# Designing a minibinder against an ArsR-type helix-turn-helix protein

The target, an HTH arsR-type domain-containing protein from Caulobacterales: MTVDRDVFQFIREHVRSVWALELLLRLKHDPERCWTVEELVSDLRASHSLVSDNLTAFESAGLVAADERGCFRYQPAAAVLAQVCDDLDAAYRAKPVTVIRWISAPAERLQSLADAFKFKGKDQ

The starting minibinder, 68 residues long: SDEETERILNMVLEEYRKGKTAKELLAFLKKNLTLTEDQIRRFRDFMEANGGKPSFVRFAEELRKIFR

Predicted complex (target, then binder):
């Protein structure tokens, strides 16, 4: 239960589209590769602005890092971020329809899901 | 229930990942859910439009829309 709450909160804060999920997991699955925006645009068949905006957001969240040449790689800044990305990856593999629902839900529906997790006996 | 439907759809995607055909996946859906004629038609139309091999993400999104 706690794992799903952590993944749901991570989605709510950092993964607000299916394209953002795909970008993050593409980087995570090849963590030693440093990707240019152009390479990711081609690989994911997305717009430049969609890719660059999400990379900037992921960099600000400590999930990816740009090198001196301006390419990006998966590089979580903390063990807790690495763990929640692993948990998201595993959740997406096990229950993709559920994860896509979490990503795609309107803001008021996301708040309702967050409230449901709070009522499952989580200490505060 | 919505929760049970979602569980079945996640299982469909696992069967798809294993290489099951559109016909096999529809049989699985019919065995586990009560489908309307519209849902069956939309599933078949989606699979045909994608040559029986939609991308995983597109399939997951479409399943959610058809069977919500």
């Amino acid at each position: 239960m706690t794992v799903d709450r952590d993944v749901f909160q991570f989605i709510r804060e950092h993964v607000r589209s299916v394209w953002a999920l795909e970008l993050l997991l593409r980087l995570k699955h090849d963590p030693e590769r440093c990707w240019t925006v152009e390479e990711l645009v081609s690989d994911l068949r997305a717009s430049h602005s969609l890719v660059s905006d999400n990379l900037t957001a992921f960099e600000s969240a400590g999930l990816v890092a740009a090198d001196e040449r301006g390419c990006f790689r998966y590089q979580p800044a903390a063990a807790v971020l690495a763990q929640v990305c692993d948990d998201l990856d595993a959740a997406y593999r096990a229950k993709p329809v559920t994860v896509i629902r979490w990503i795609s839900a309107p803001a008021e529906r996301l708040q309702s899901l967050a409230d449901a997790f709070k009522f499952k006996g989580k200490d505060q | 229930s919505d929760e049970e439907t979602e569980r079945i759809l996640n299982m469909v995607l696992e069967e798809y990942r294993k290489g099951k055909t559109a016909k096999e996946l529809l049989a699985f859906l019919k065995k586990n859910l009560t489908l309307t004629e519209d849902q069956i038609r939309r599933f078949r139309d989606f699979m045909e439009a994608n040559g029986g091999k939609p991308s995983f993400v597109r399939f997951a999104e479409e399943l959610r829309k058809i069977f919500r």

The site combines the target's Val18 and Glu22 with a mostly helical stretch from Tyr92 to Ala105. Binder helix 1 lies along that stretch, while helix 4 reaches both regions. All structures and binding outcomes here are computed predictions, and none has been measured. Each mutant is made from and compared with the reference, the best design up to that point.

## Helix 4 near the target's Val18 and Ile100

What does E61N/R64Y do to the starting design?

This mutant is predicted to bind far more tightly and becomes the reference. The binder's Arg64 lies against the target's Val97 and Arg101, and Tyr64 extends that coverage to Ile100 and Ser104. Binder Asn61 only grazes the target's Val18 and Ile100, where Glu61 rested. The broad aromatic ring plausibly supplies the gain, though the swaps come together.

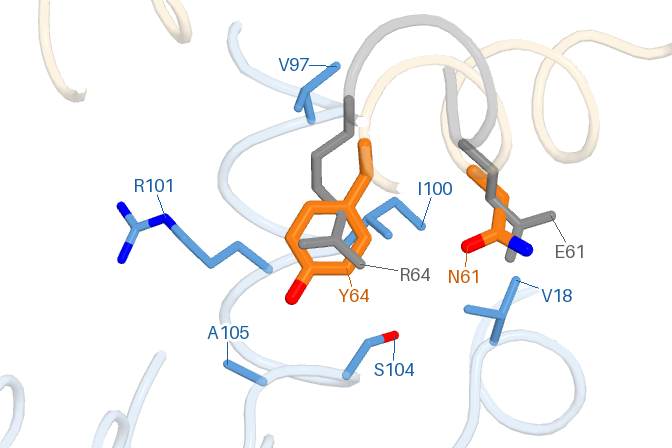
E61N/R64Y, with old side chains gray, new ones orange and target residues, including Val18, Ile100 and Arg101, blue. The close-ups each come from a single predicted structure, whose polar contacts are dashed; the text follows the consensus of the predictions, so the two can differ.

How does D2E/N61E compare?

It is expected to be a stronger binder, and both swaps carry forward. Binder position 2 has no lasting target contact with either residue, while the restored Glu61 settles against the target's Val18. That makes the longer, charged side chain at 61 the likelier cause.

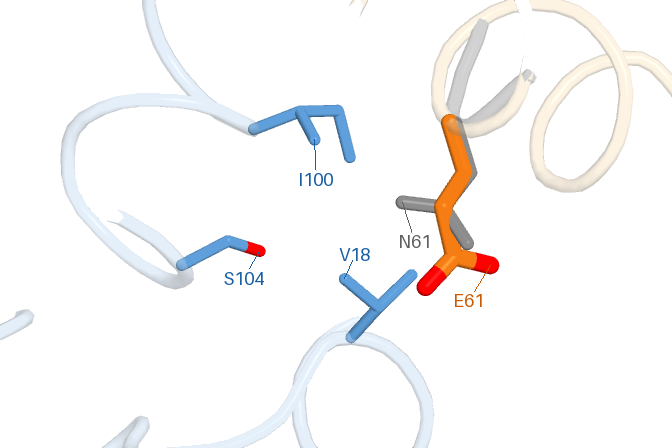
N61E beside the target's Val18, Ile100 and Ser104.

## Both helices along the target's Tyr92 to Arg101

What happens when R17E reverses a charge on helix 1?

The mutant is predicted to bind more weakly. Despite their like charges, the binder's Arg17 leans on the target's Arg93 and hydrogen-bonds to its backbone. Glu17 trades both interactions for a salt bridge, apparently a poor exchange even with some added packing by binder Phe56 and Ala60.

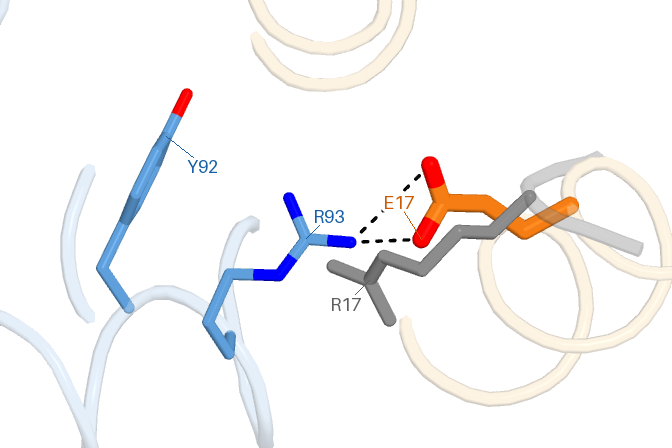
R17E with the target's Tyr92 and Arg93.

What follows from removing a methyl group with A60G?

A far weaker binder is expected. The binder's Ala60 only brushes the target's Pro96, Val97 and Ile100, yet with glycine no reliable complex emerges. Glycine's flexibility may loosen helix 4, and the missing methyl may leave a gap.

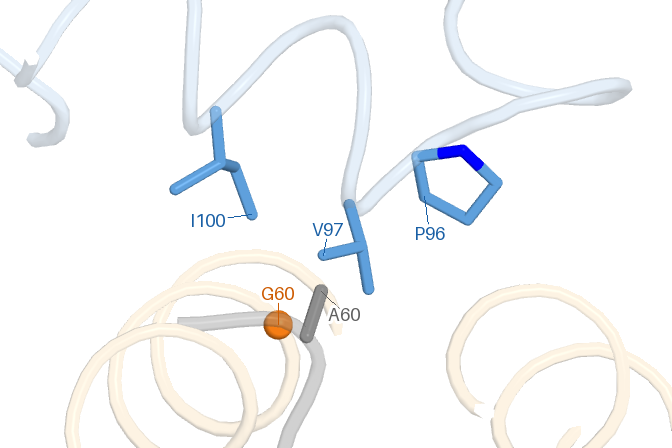
A60G facing the target's Pro96, Val97 and Ile100.

How does N10Y/F56M fare, with one swap on each helix?

It is predicted to bind much more weakly, and its placement is uncertain. In the reference, binder Asn10 hydrogen-bonds to the target's Thr98 and Val97 backbone, while binder Phe56 rests on the target's Tyr92 and Pro96. A bulky tyrosine probably cannot reproduce the small amide's bonds, but the methionine may also contribute.

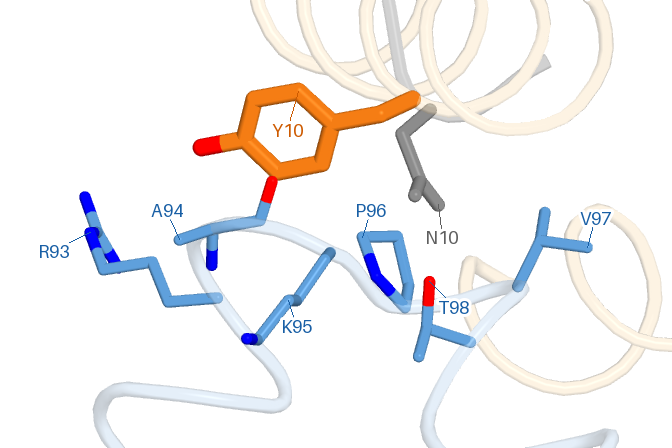
N10Y laid onto the reference's pose, near the target's Pro96, Val97 and Thr98.

What about E6R/R17M, both on helix 1?

This pair is expected to make a far weaker binder, with no dependable docking. The binder's Glu6 forms a salt bridge with the target's Arg101 and a hydrogen bond with Thr98. Arginine would bring a like charge there, and a methionine side chain at 17 cannot hydrogen-bond to the target's Arg93 backbone. Either change could matter.

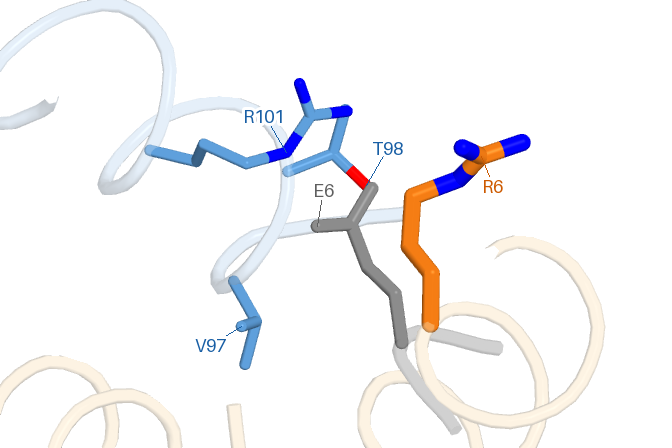
E6R laid onto the reference's pose, near the target's Thr98 and Arg101.

What does a larger side chain do in A60L?

The mutant is predicted to bind far more weakly. Binder Leu60 presses on the target's Tyr92, Pro96, Val97 and Ile100, a surface alanine hardly reaches. Although new contacts also appear elsewhere, binder Glu6 stops packing against the target's Arg101, and binder Glu61 leaves the target's Val18. The extra bulk seems to shift both helices.

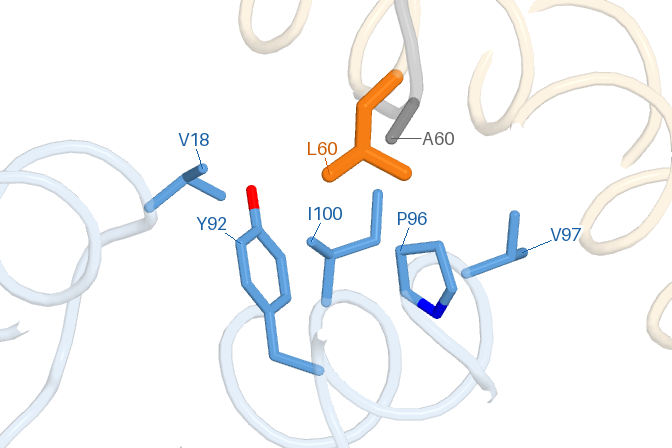
A60L among the target's Tyr92, Pro96, Val97 and Ile100.

## Around the target's Val18 and Arg101

How does shortening a side chain with E61A play out?

The result is expected to be a much weaker binder. Like Glu61, binder Ala61 touches the target's Val18, and binder Val57 and Tyr64 even gain contacts. The contacts do not explain this loss.

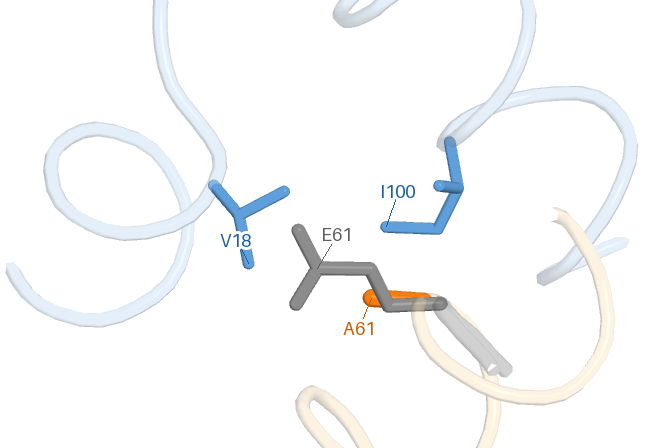
E61A next to the target's Val18 and Ile100.

What is the effect of E6K alone?

It is predicted to bind much more weakly, and no clear binding arrangement is found. Lysine replaces binder Glu6's attraction to the target's Arg101 with a like charge, and cannot accept a hydrogen bond from Thr98. This single swap supports a preference for an acid here.

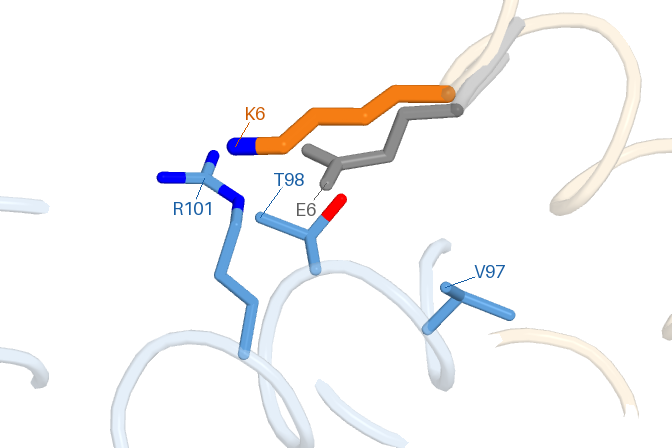
E6K laid onto the reference's pose, beside the target's Val97, Thr98 and Arg101.

Where does Y64L/R68Q stand?

A far weaker binder is expected, and the complex cannot be modelled with confidence. Binder Tyr64 covers the target's Ile100, Arg101 and Ser104, whereas the binder's terminal Arg68 makes no consistent contact. Losing the ring is therefore the more plausible explanation.

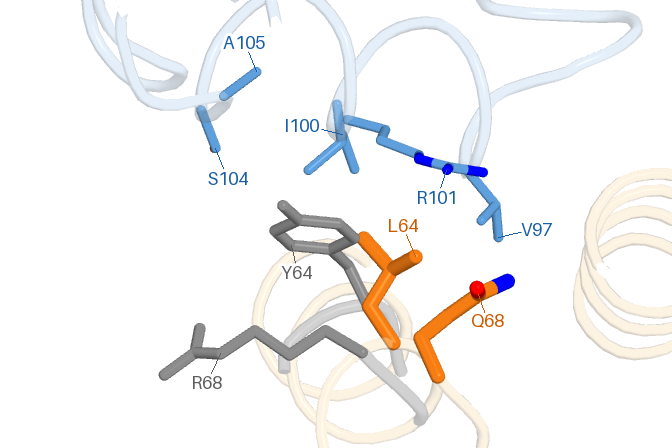
Y64L/R68Q with the target's Ile100, Arg101 and Ser104.

And the single swap Y64Q?

This mutant is predicted to bind far more weakly. Binder Gln64 still meets the target's Ile100 and Arg101 but misses Ser104, and binder Glu6 loses its packing against that same arginine. A flexible amide appears unable to replace tyrosine's broad, rigid surface.

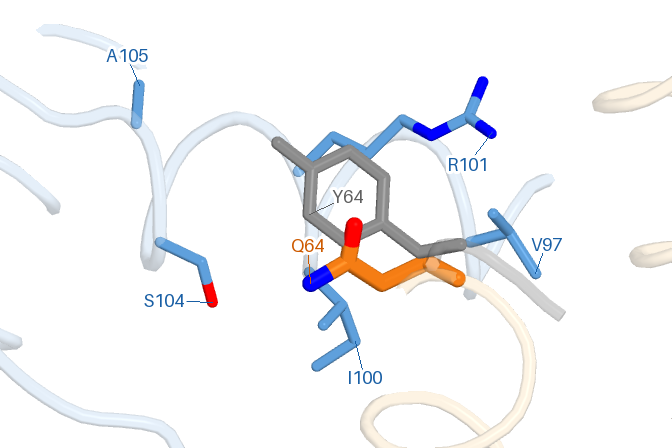
Y64Q against the target's Ile100, Arg101 and Ser104.

What comes of placing two aromatic rings on helix 4 with V57W/E61F?

The mutant is expected to be a much weaker binder. Where binder Val57 touches only the target's Glu22, Trp57 hydrogen-bonds to it and also reaches Val18, Trp19 and Tyr92. Binder Phe61 keeps the target's Val18 and adds Ile100. These richer contacts do not account for the result, though losing Glu61 may, as E61A suggests.

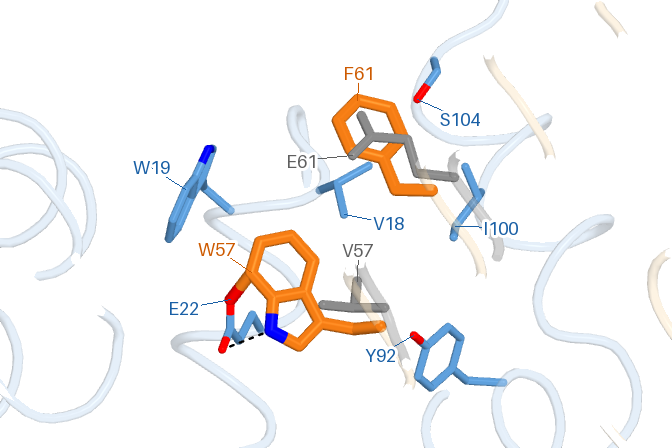
V57W/E61F among the target's Val18, Trp19, Glu22 and Tyr92.

How does L13F/E61W compare with the reference?

It is predicted to bind far more weakly. Binder Phe13 adds the target's Val97 to leucine's contact with Pro96, and binder Trp61 spreads from the target's Val18 to Ile100 and Ser104. Added contact again proves a poor guide. Crowding or the missing glutamate could be responsible, and the swaps cannot be separated.

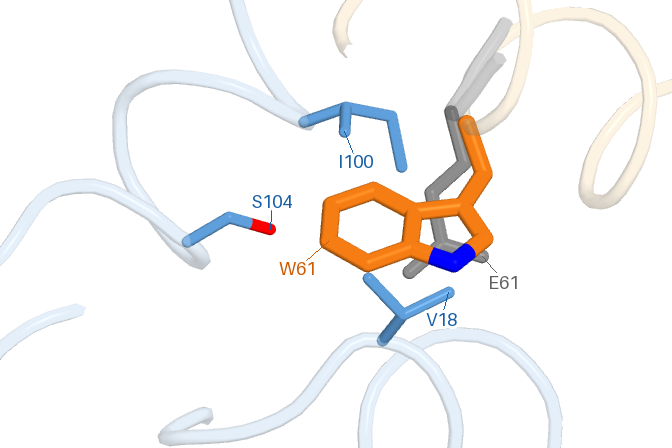
E61W over the target's Val18, Ile100 and Ser104.

## Helix 4 at the target's Tyr92 and Glu22

What happens when F56D exchanges a ring for an acid?

This mutant is predicted to bind more tightly and becomes the reference. Binder Phe56 lies against the target's Tyr92 and Pro96. Asp56 gives up the proline but hydrogen-bonds to the tyrosine through both side chain and backbone. The binder's Val57 backbone bonds to that tyrosine too, and binder Ser55 bonds to the target's Glu22. Aspartate, well suited to the start of a helix, may let this end sit closer.

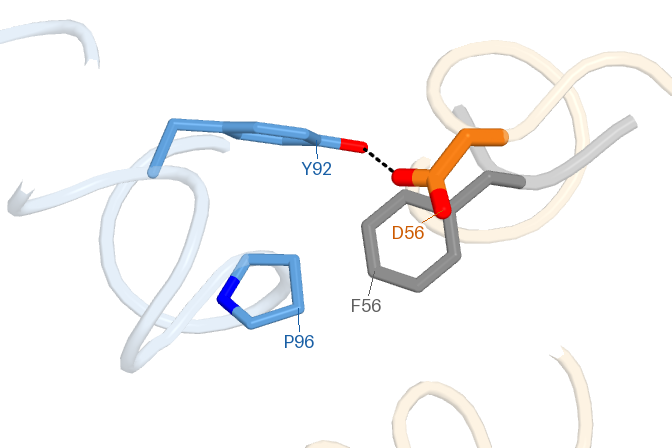
F56D beside the target's Tyr92 and Pro96.

With Asp56 in place, what does L9V/A60L do?

It is expected to be a far weaker binder, without a trustworthy placement. Binder Ala60 now fits against the target's Tyr92, Pro96 and Ile100, probably leaving little room for leucine. Shortening binder Leu9 may also cost its contact with the target's Val97.

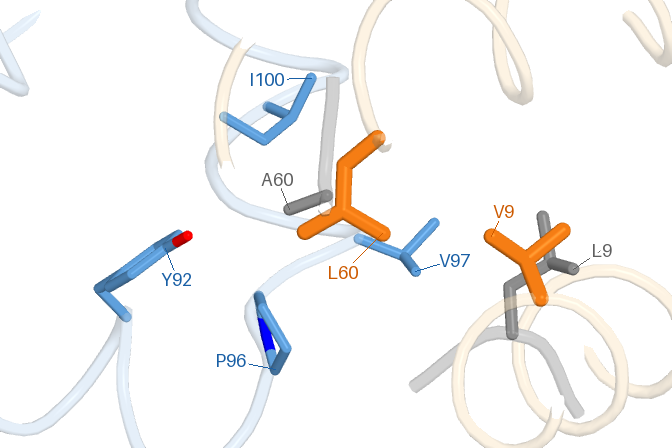
L9V/A60L with the target's Tyr92, Pro96, Val97 and Ile100.

How does F43Y/V57A fare?

The pair is predicted to bind more weakly. Binder position 43, on helix 3, has no persistent target contact either way. Binder Ala57 still touches the target's Glu22 and keeps its backbone bond to Tyr92, but binder positions 56, 57 and 60 all stop packing against that tyrosine, and Asp56 loses its side-chain bond. Valine's branches may help brace this cluster.

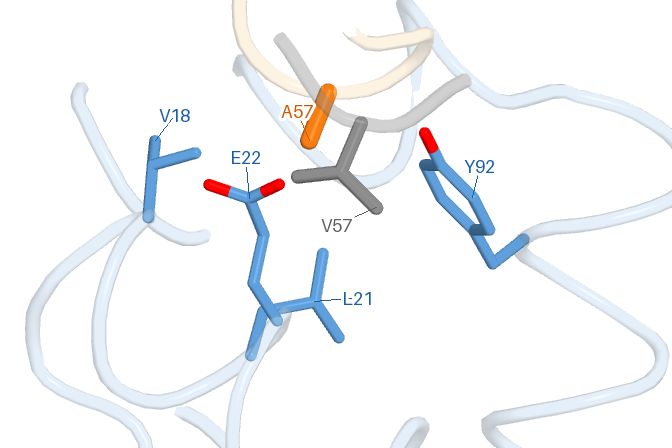
V57A near the target's Leu21, Glu22 and Tyr92.

What results from A60I/Y64H?

A much weaker binder is expected, and its position on the target is unresolved. Branched isoleucine probably crowds the space occupied by binder Ala60. Histidine offers a smaller, more polar ring than binder Tyr64 to the target's Val97, Ile100, Arg101 and Ser104. Both readings agree with the earlier single swaps.

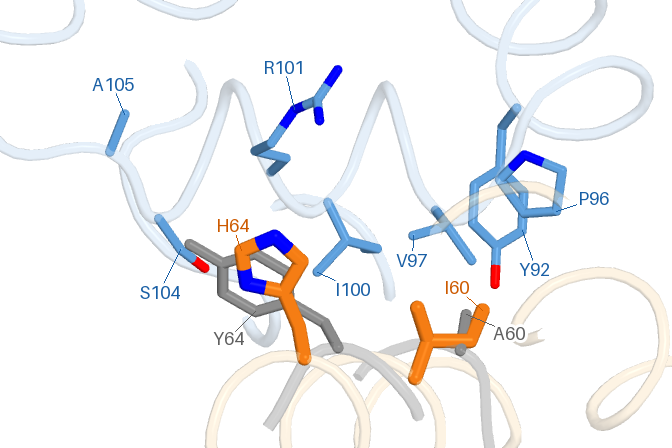
A60I/Y64H facing the target's Tyr92, Pro96, Ile100 and Arg101.

What about D56W/A60L?

This mutant is predicted to bind far more weakly and yields no convincing complex. Tryptophan removes the binder carboxylate that bonds to the target's Tyr92, while leucine adds bulk against the same residue. Since A60L alone was costly earlier, tryptophan's share is unclear.

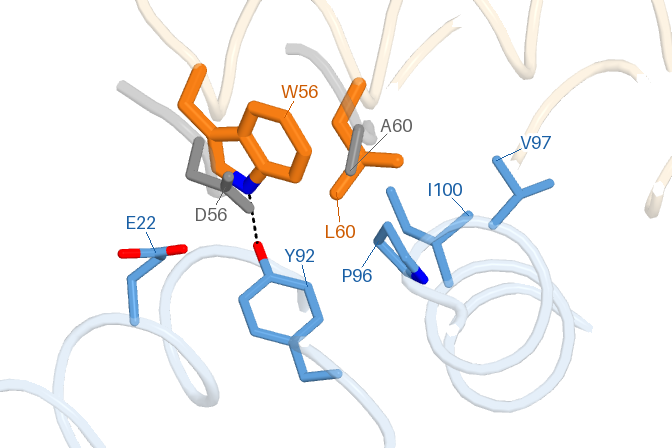
D56W/A60L around the target's Glu22, Tyr92, Pro96 and Ile100.

How does V57A/Y64Q change things?

It is expected to be a much weaker binder. Binder Gln64 only skims the target's Val97, Ile100 and Ser104, which tyrosine covered. At the target's Tyr92, binder Ala57 keeps its backbone bond but loses valine's packing, and both hydrogen bonds from binder Asp56 disappear. Helix 4 seems to loosen at both ends.

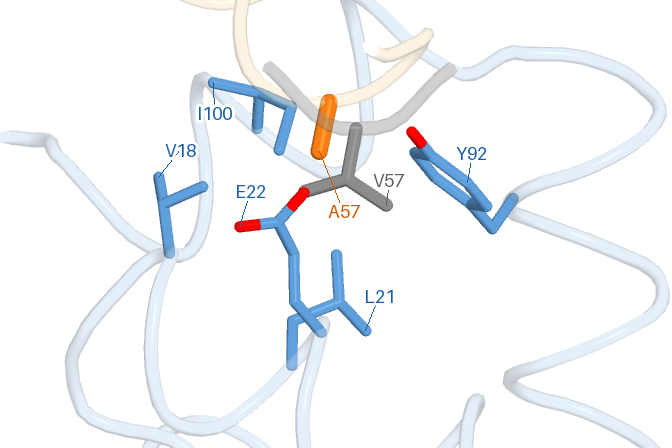
V57A with the target's Val18, Glu22, Tyr92 and Ile100.

## The whole interface

The best design overall carries D2E/F56D/R64Y and is predicted to bind far more tightly than the start: SEEETERILNMVLEEYRKGKTAKELLAFLKKNLTLTEDQIRRFRDFMEANGGKPSDVRFAEELYKIFR

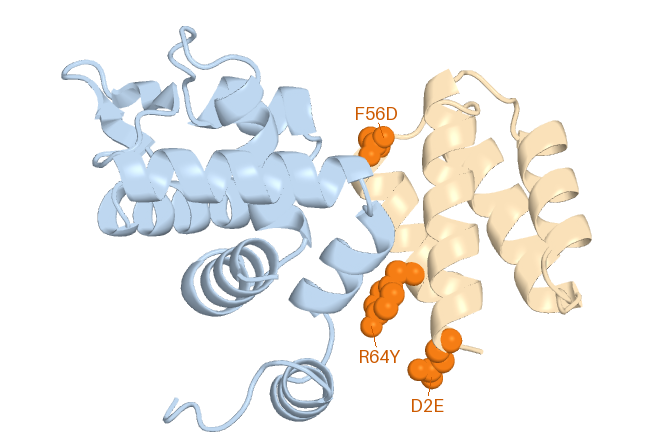
The whole complex, with the target pale blue, the binder pale orange and side chains that differ from the start as orange spheres.

On binder helix 1, the predictions favor an acid at 6 for the target's Thr98 and Arg101, and arginine over glutamate at 17 for the target's Arg93 backbone. Between them, binder Asn10 supplies hydrogen bonds, and Leu9 and Leu13 cover the target's Val97 and Pro96, though these three are changed only in paired swaps.

On binder helix 4, they favor aspartate at 56 and probably valine at 57 around the target's Tyr92, followed by a small alanine at 60, glutamate at 61 and a broad tyrosine ring at 64. In the best design, binder Ser55 hydrogen-bonds to the target's Glu22, and binder Arg58 forms a salt bridge with it while resting on the target's Trp19.

The predictions disfavor a positive charge at binder position 6, glycine or bulk at 60, hydrophobic replacements at 61 and smaller side chains at 64. At this site, they reward close fit and well-placed polar groups more than added contact alone.